# Substitutions in a nanobody directed at a histidine triad protein

Target, a histidine triad protein from the Parcubacteria group: MCIFCSIASGETPAHRLYEDEKTLAFLEIDPSSPGHTMVIPQKHVEDFMDLDGNLMSAVMETVQKVAGMIEKGLGADNFTIGVNSGKIVGRHVEHVHVHIIPRFPDDGGHYIQGVVKRPVQDTLEEIREKITKHGN

Starting nanobody (VHH), numbered sequentially along the chain: QVQLQESGGGLVQAGGSLRLSCVASGRNSRLKLVVWFRQAPGKERKFVAAILGDLIKYAESVKGRFTISRDNAKNTVHLQMNSLKPEDTAVYYCHSAFSGSGEQYWGKGTQVTVSS

Predicted structure:
Amino acid sequence: MCIFCSIASGETPAHRLYEDEKTLAFLEIDPSSPGHTMVIPQKHVEDFMDLDGNLMSAVMETVQKVAGMIEKGLGADNFTIGVNSGKIVGRHVEHVHVHIIPRFPDDGGHYIQGVVKRPVQDTLEEIREKITKHGN
Amino acid sequence: QVQLQESGGGLVQAGGSLRLSCVASGRNSRLKLVVWFRQAPGKERKFVAAILGDLIKYAESVKGRFTISRDNAKNTVHLQMNSLKPEDTAVYYCHSAFSGSGEQYWGKGTQVTVSS
């Protein structure tokens, strides 16, 4: 059973901010900052890599709309917006969810690129070649 | 890291009452969203009731008979079950999600048996 599907169907309660036919936005129950929000497709899609283009567009349009609502309601106009994709990155619900995390001066937060520190031994050209040699 | 423990199950005659409890322990285990499910033998788990702050929801089959509540001081959620019927016989599970990643935990379950 997927808890986000249960929220989408209304079986599990959530503090909803916006919904339409394809998407739903609701408050994170253990927020990193005031207004920390999840945006999900209504239907079950397990990973970011599985979204079709129309649904991806709908989700990201909702992200923009909800960020605007947060700005208007809380006065927050800076955000970290992101998606964890894959099995090892700490996502415990296999239903696509985009985080909207409002940012504030002195909030103690970091840049997205500061999440990971893995030494890179190859040159940039070697890495580029490995990535592009199998096509795009 | 988080542990959920159900208690309060048992055998009761139809029309009787039981009070189930779900207690969370461990670091960062403060209950926020709690959902009760039940599973009768050979059946799928079914939604019973949920609580998230002031938001409360019940399955239609238990509305008016069951009451869910939270005791923040004891980090406990209760399910008061009144006017019990034989069809309420099941293993009752509490379920909770913590953190923004949606880490999910299940209790081991507590048996409720309602005799006619």

All structures and binding outcomes here are predictions from a modeled interface, not measurements.

## 1. Gln104Leu

Gln104Leu, in the binder's CDR3, gives a poorer predicted binder than the starting design, which remains the running best. Glutamine rests against target Ile3, whereas the leucine mutant cannot be placed reliably on the target. A hydrophobic neighbor is apparently not reason enough to remove the polar amide.

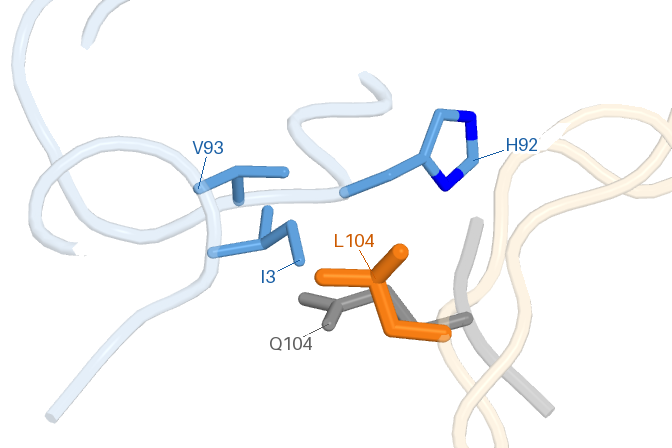
Gln104Leu with target Ile3, His92 and Val93, showing the old side chain in gray, the new one in orange and target residues in blue. The close-ups each come from a single predicted structure, whose polar contacts are dashed; some don't hold up in repeat predictions, and the text doesn't count them.

## 2. Phe98Pro

With Phe98Pro in CDR3, predicted affinity is higher, and the mutant becomes the running best. Phenylalanine has no consistent partner, and proline only grazes target Ile29 and Asp30. Meanwhile, binder Gln104 moves from target Ile3 to Val93, so the benefit may come from a repositioned loop more than from direct contact.

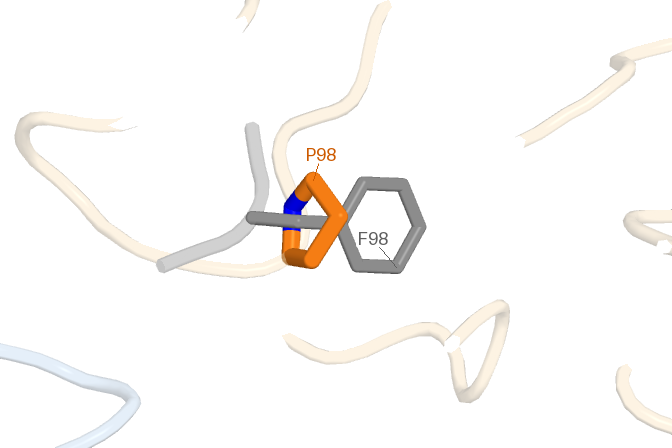
Phe98Pro, with no target residue near enough to be drawn.

## 3. Gln104Leu

Made alongside Pro98, Gln104Leu is far inferior by the score and is dropped. Glutamine now lies against target Val93, and leucine again leaves the model without a dependable binding arrangement. The preference for glutamine thus holds beside either nonpolar neighbor.

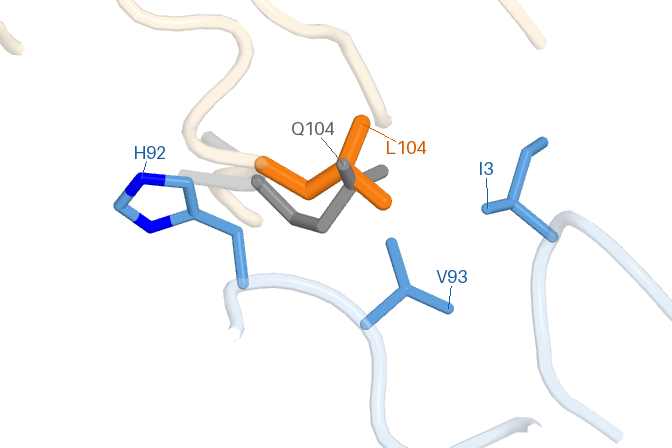
Gln104Leu with target Ile3, His92 and Val93.

## 4. Leu33Asp

The CDR1 substitution Leu33Asp makes the nanobody much less likely to bind, by the model, and is rejected. Leucine covers target Ile3, Thr12 and Pro13, while the mutant has no well-defined placement. Burying a carboxylate against this largely nonpolar patch would probably strip away its water without supplying a compensating charge.

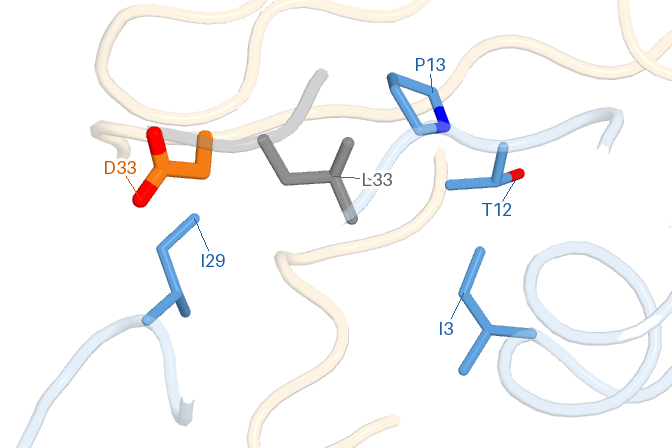
Leu33Asp with target Ile3, Thr12, Pro13 and Ile29.

## 5. Ile51Val

Ile51Val, in CDR2, leaves predicted affinity essentially unchanged, and the running best keeps isoleucine. Both side chains merely brush target Pro13, so the deleted carbon probably contributes little to the interface.

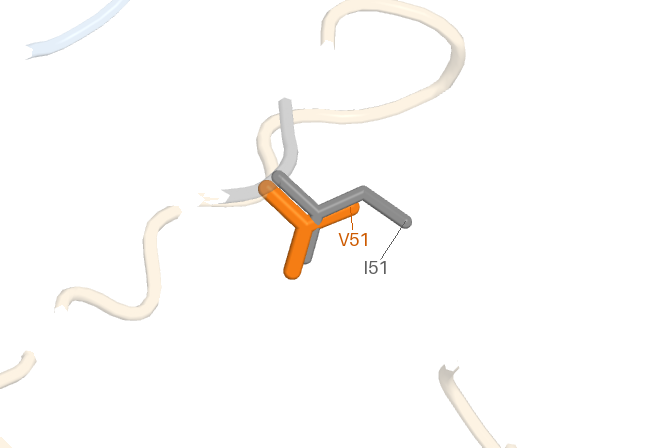
Ile51Val, with no target residue within drawing distance.

## 6. Leu55Met

Leu55Met, also in CDR2, yields a better predicted binder and is carried forward. Methionine meets the same target residues as leucine: Pro13, Ala14 and His15. Its flexible, unbranched chain may follow that surface more closely. Binder Ser101 also gains a hydrogen bond to target Glu28, which could contribute, although the contacts do not show how the two changes are linked.

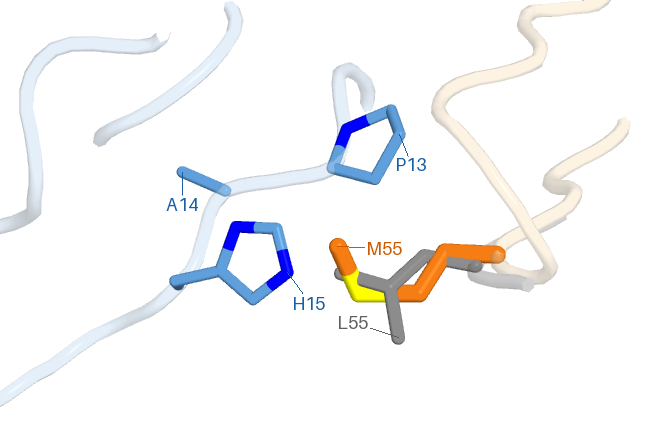
Leu55Met with target Pro13, Ala14 and His15.

## 7. Leu52Ile

Predicted affinity is much lower with Leu52Ile in CDR2, so leucine stays. Leucine spans target Pro13, His15 and Ile29, but isoleucine no longer reaches His15. Binder Leu33 also shifts, leaving target Thr12 and Pro13 for Ile29. Since the two side chains are isomers, the likely cause is shape: a branch next to the backbone seems to disturb the packing of both loops.

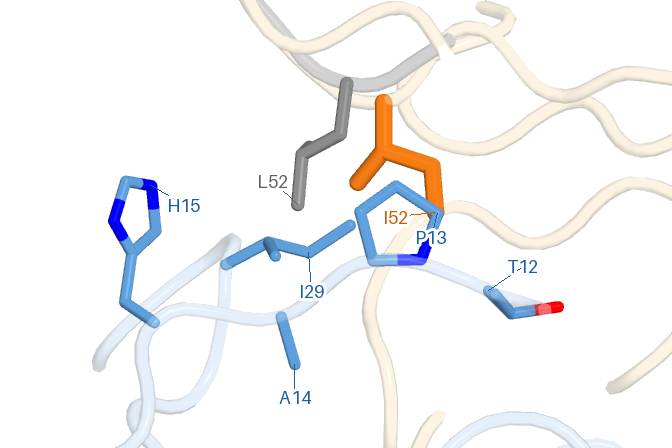
Leu52Ile with target Thr12, Pro13, Ala14, His15 and Ile29.

## 8. Glu103Pro

The CDR3 mutant Glu103Pro is superior by the score and takes over as the running best. Both residues lie against target His92, so the contacts alone do not explain the gain. Proline may hold the loop in a suitable conformation, or it may help by removing a charge that has no salt-bridge partner on the target.

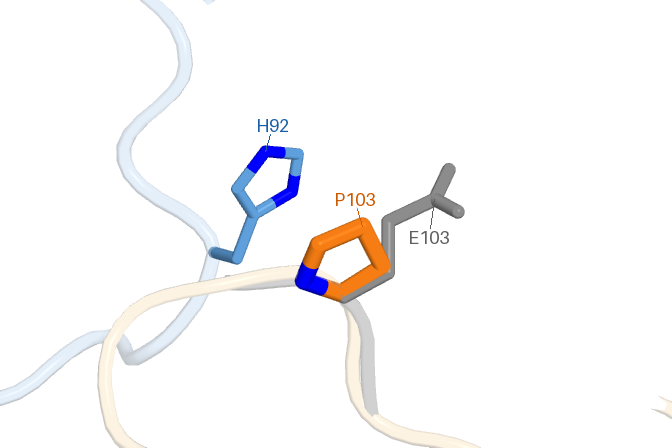
Glu103Pro with target His92.

## 9. Gln104Met

Gln104Met produces a far poorer predicted binder and is not retained. The side chain exchanges its contact with target Val93 for one with Ile3. Methionine is unbranched and about as long as glutamine, which suggests that the polar amide matters here and that branching alone cannot account for the leucine results.

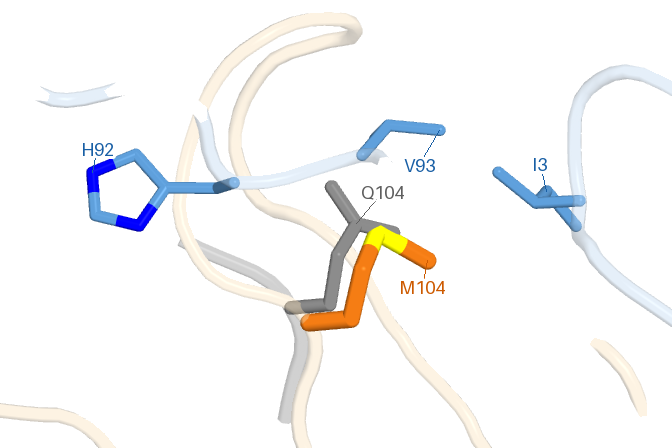
Gln104Met with target Ile3, His92 and Val93.

## 10. Gln104Pro

By the model, Gln104Pro is much less likely to bind than the running best, which stands. Proline gives up target Val93 and only skims His92, while binder Ser99 loses its hydrogen bond to target Glu28. Besides removing the amide, a second consecutive proline may force CDR3 into an unsuitable shape.

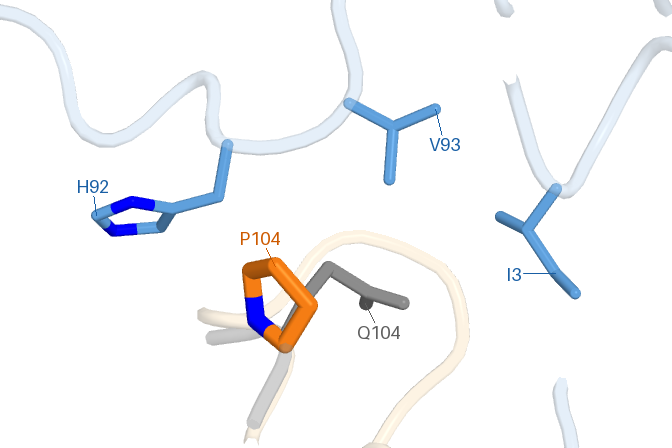
Gln104Pro with target Ile3, His92 and Val93.

## 11. Gly100Leu

Gly100Leu, in CDR3, has higher predicted affinity and becomes the running best. Glycine offers only a backbone hydrogen bond to target Glu28. Leucine preserves that bond and reaches a hydrophobic cluster formed by target Ile7, Phe26, Ile29 and Met38. Covering this surface presumably outweighs the contacts lost between binder Leu33 and target Pro13, and between binder Ser99 and target Asp30.

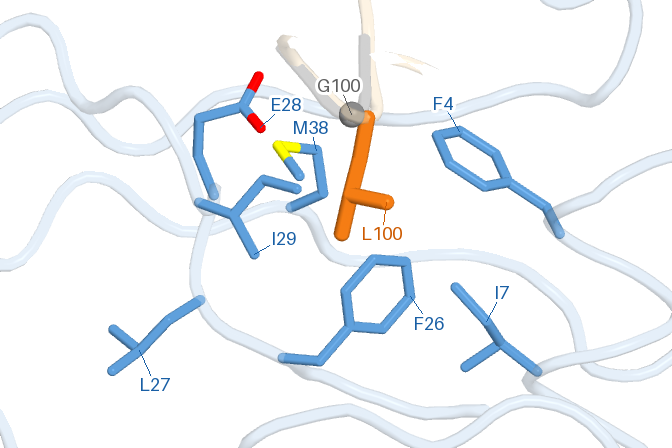
Gly100Leu with target residues including Ile7, Phe26, Glu28, Ile29 and Met38.

## 12. Leu100Arg

Leu100Arg is inferior by the score, and leucine is kept. Arginine retains leucine's partners, adds packing against target Phe4, Ala14 and Glu28, and hydrogen bonds to the backbone of target Pro13. Elsewhere, binder Phe37 replaces Leu33 against target Ile3, and binder Ser99 loses its bond to target Glu28. The wider reach probably fails to repay these losses and the cost of placing a charge among hydrophobic side chains.

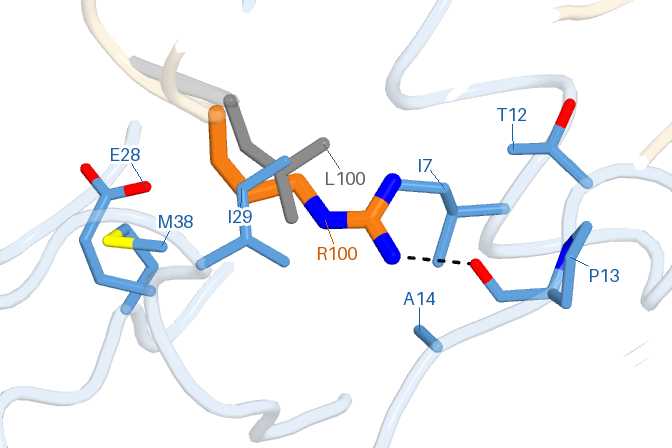
Leu100Arg with target residues including Ile7, Pro13, Ala14, Glu28, Ile29 and Met38.

## 13. Lys57Val

The CDR2 mutant Lys57Val is about as likely to bind as the running best, by the model, and is not adopted. Both residues touch target Glu11 and Pro13, and binder Leu33 regains target Pro13 in the mutant. Lysine's charge appears to add little despite the nearby glutamate.

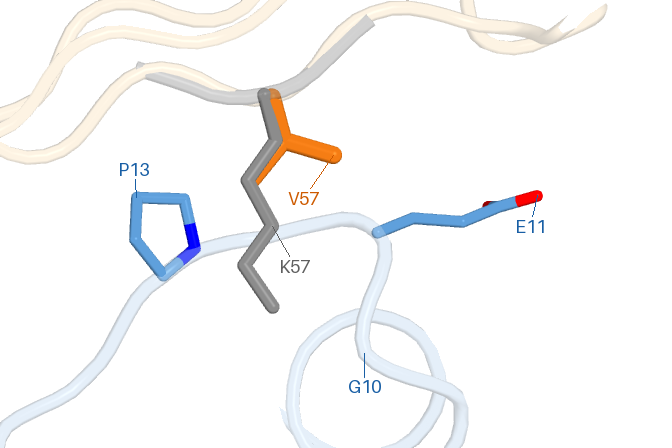
Lys57Val with target Gly10, Glu11 and Pro13.

## 14. Pro98Tyr

Pro98Tyr is a comparable predicted binder, so proline remains. Tyrosine settles against target Asp30, where proline makes only glancing contact with Ile29 and Asp30. Proline's rigidity is therefore unlikely to be essential. Tyrosine may compensate through a steady contact that the original phenylalanine lacks.

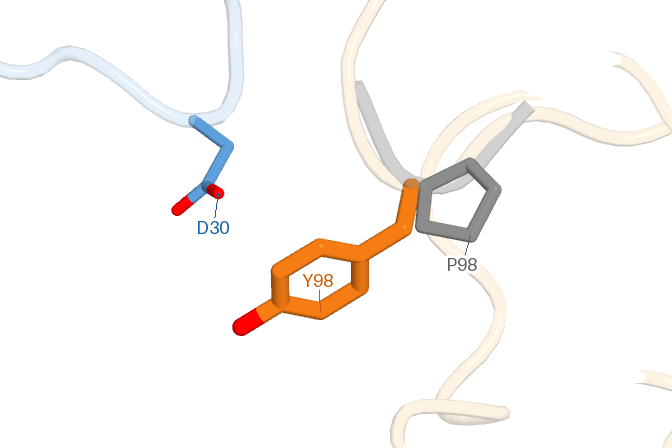
Pro98Tyr with target Asp30.

## 15. Leu33Gly

Leu33Gly sharply lowers predicted affinity and is discarded. Packing against target Ile3 and Thr12 disappears, leaving a faint contact with Ile29. Binder Lys32 loses its hydrogen bond to the backbone of target Ile29, binder Leu52 parts from that same residue, and binder Ser99 loses its bond to target Glu28. New packing of binder Lys32 against target Asp30 and a hydrogen bond from binder Asp54 to target His15 do not compensate. Together with the aspartate result, this suggests that nonpolar bulk here supports the surrounding interface.

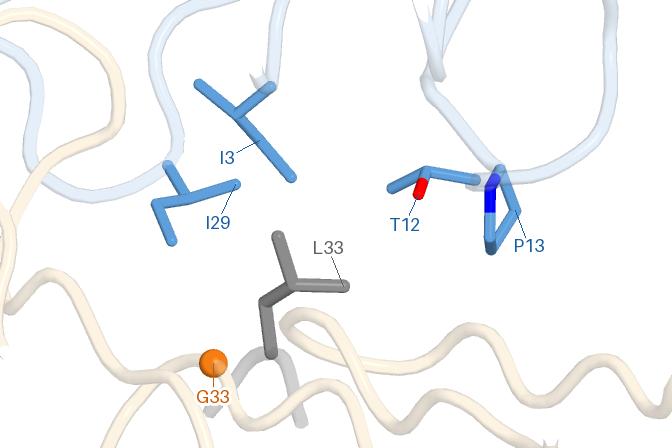
Leu33Gly with target Ile3, Thr12, Pro13 and Ile29.

## 16. Gly102Asp

Gly102Asp, in CDR3, is far inferior to the running best by the score and is set aside. Both residues barely reach target His92 and Val93. In the mutant, binder Leu33 even gains target Pro13, and binder Leu100 gains target Phe4. These contacts do not explain the decline.

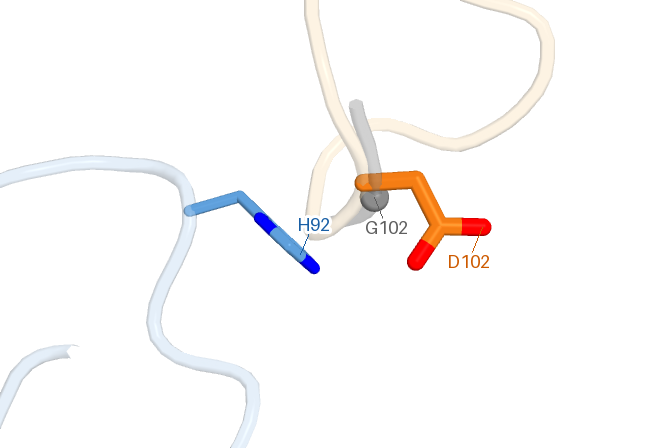
Gly102Asp with target His92.

## 17. Gly102His

Gly102His gives a much poorer predicted binder, and glycine is retained. Histidine grazes only target His92. Binder Leu33 and Leu100 make the same gains as with aspartate, and binder Gln104 picks up target Ile3. Because two dissimilar side chains both fare badly, the loop may need a backbone conformation or a tight fit that favors glycine.

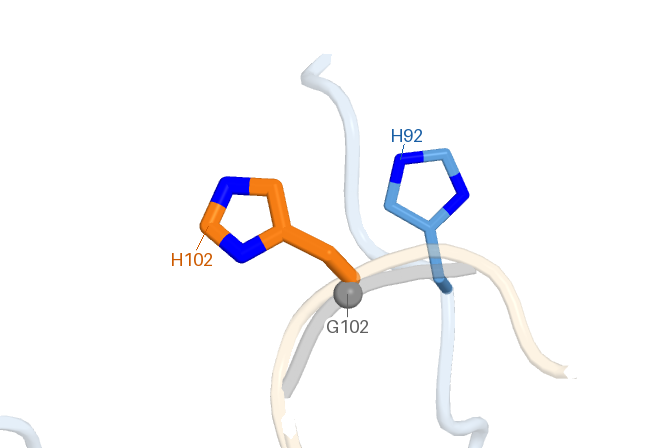
Gly102His with target His92.

## The final design and what the target favors

The overall best design carries Leu55Met + Phe98Pro + Gly100Leu + Glu103Pro. It is a far better predicted binder than the starting nanobody, and its interface is modeled with confidence.

Final sequence: QVQLQESGGGLVQAGGSLRLSCVASGRNSRLKLVVWFRQAPGKERKFVAAILGDMIKYAESVKGRFTISRDNAKNTVHLQMNSLKPEDTAVYYCHSAPSLSGPQYWGKGTQVTVSS

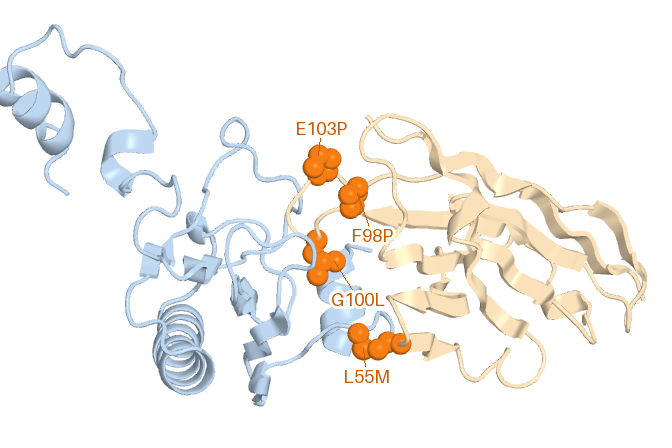
The whole final complex, with the target in pale blue, the binder in pale orange and side chains that differ from the start as orange spheres.

The predictions favor well-fitted nonpolar side chains at the heart of the interface. Binder Leu100 covers target Ile7, Phe26, Ile29 and Met38, and binder Leu33 meets target Ile3 and Thr12. Binder Leu52 and Met55 together cover target Pro13, Ala14, His15 and Ile29.

Polar contacts complete the modeled site. Binder Lys32 forms a salt bridge with target Asp30 and a hydrogen bond to the Ile29 backbone, while binder Ser99, Ser101 and the Leu100 backbone bond to target Glu28. The lysine and both serines are untested by substitution. In the rest of CDR3, the model prefers proline or tyrosine at 98, glycine at 102, proline at 103 against target His92, and glutamine at 104 against target Val93. Binder positions 51 and 57 tolerate valine without benefit.

The predictions argue against aspartate or glycine at binder position 33, isoleucine at 52, arginine at 100, aspartate or histidine at 102, and nonpolar replacements at 104. Overall, they favor matching shape and polarity over simply adding contacts.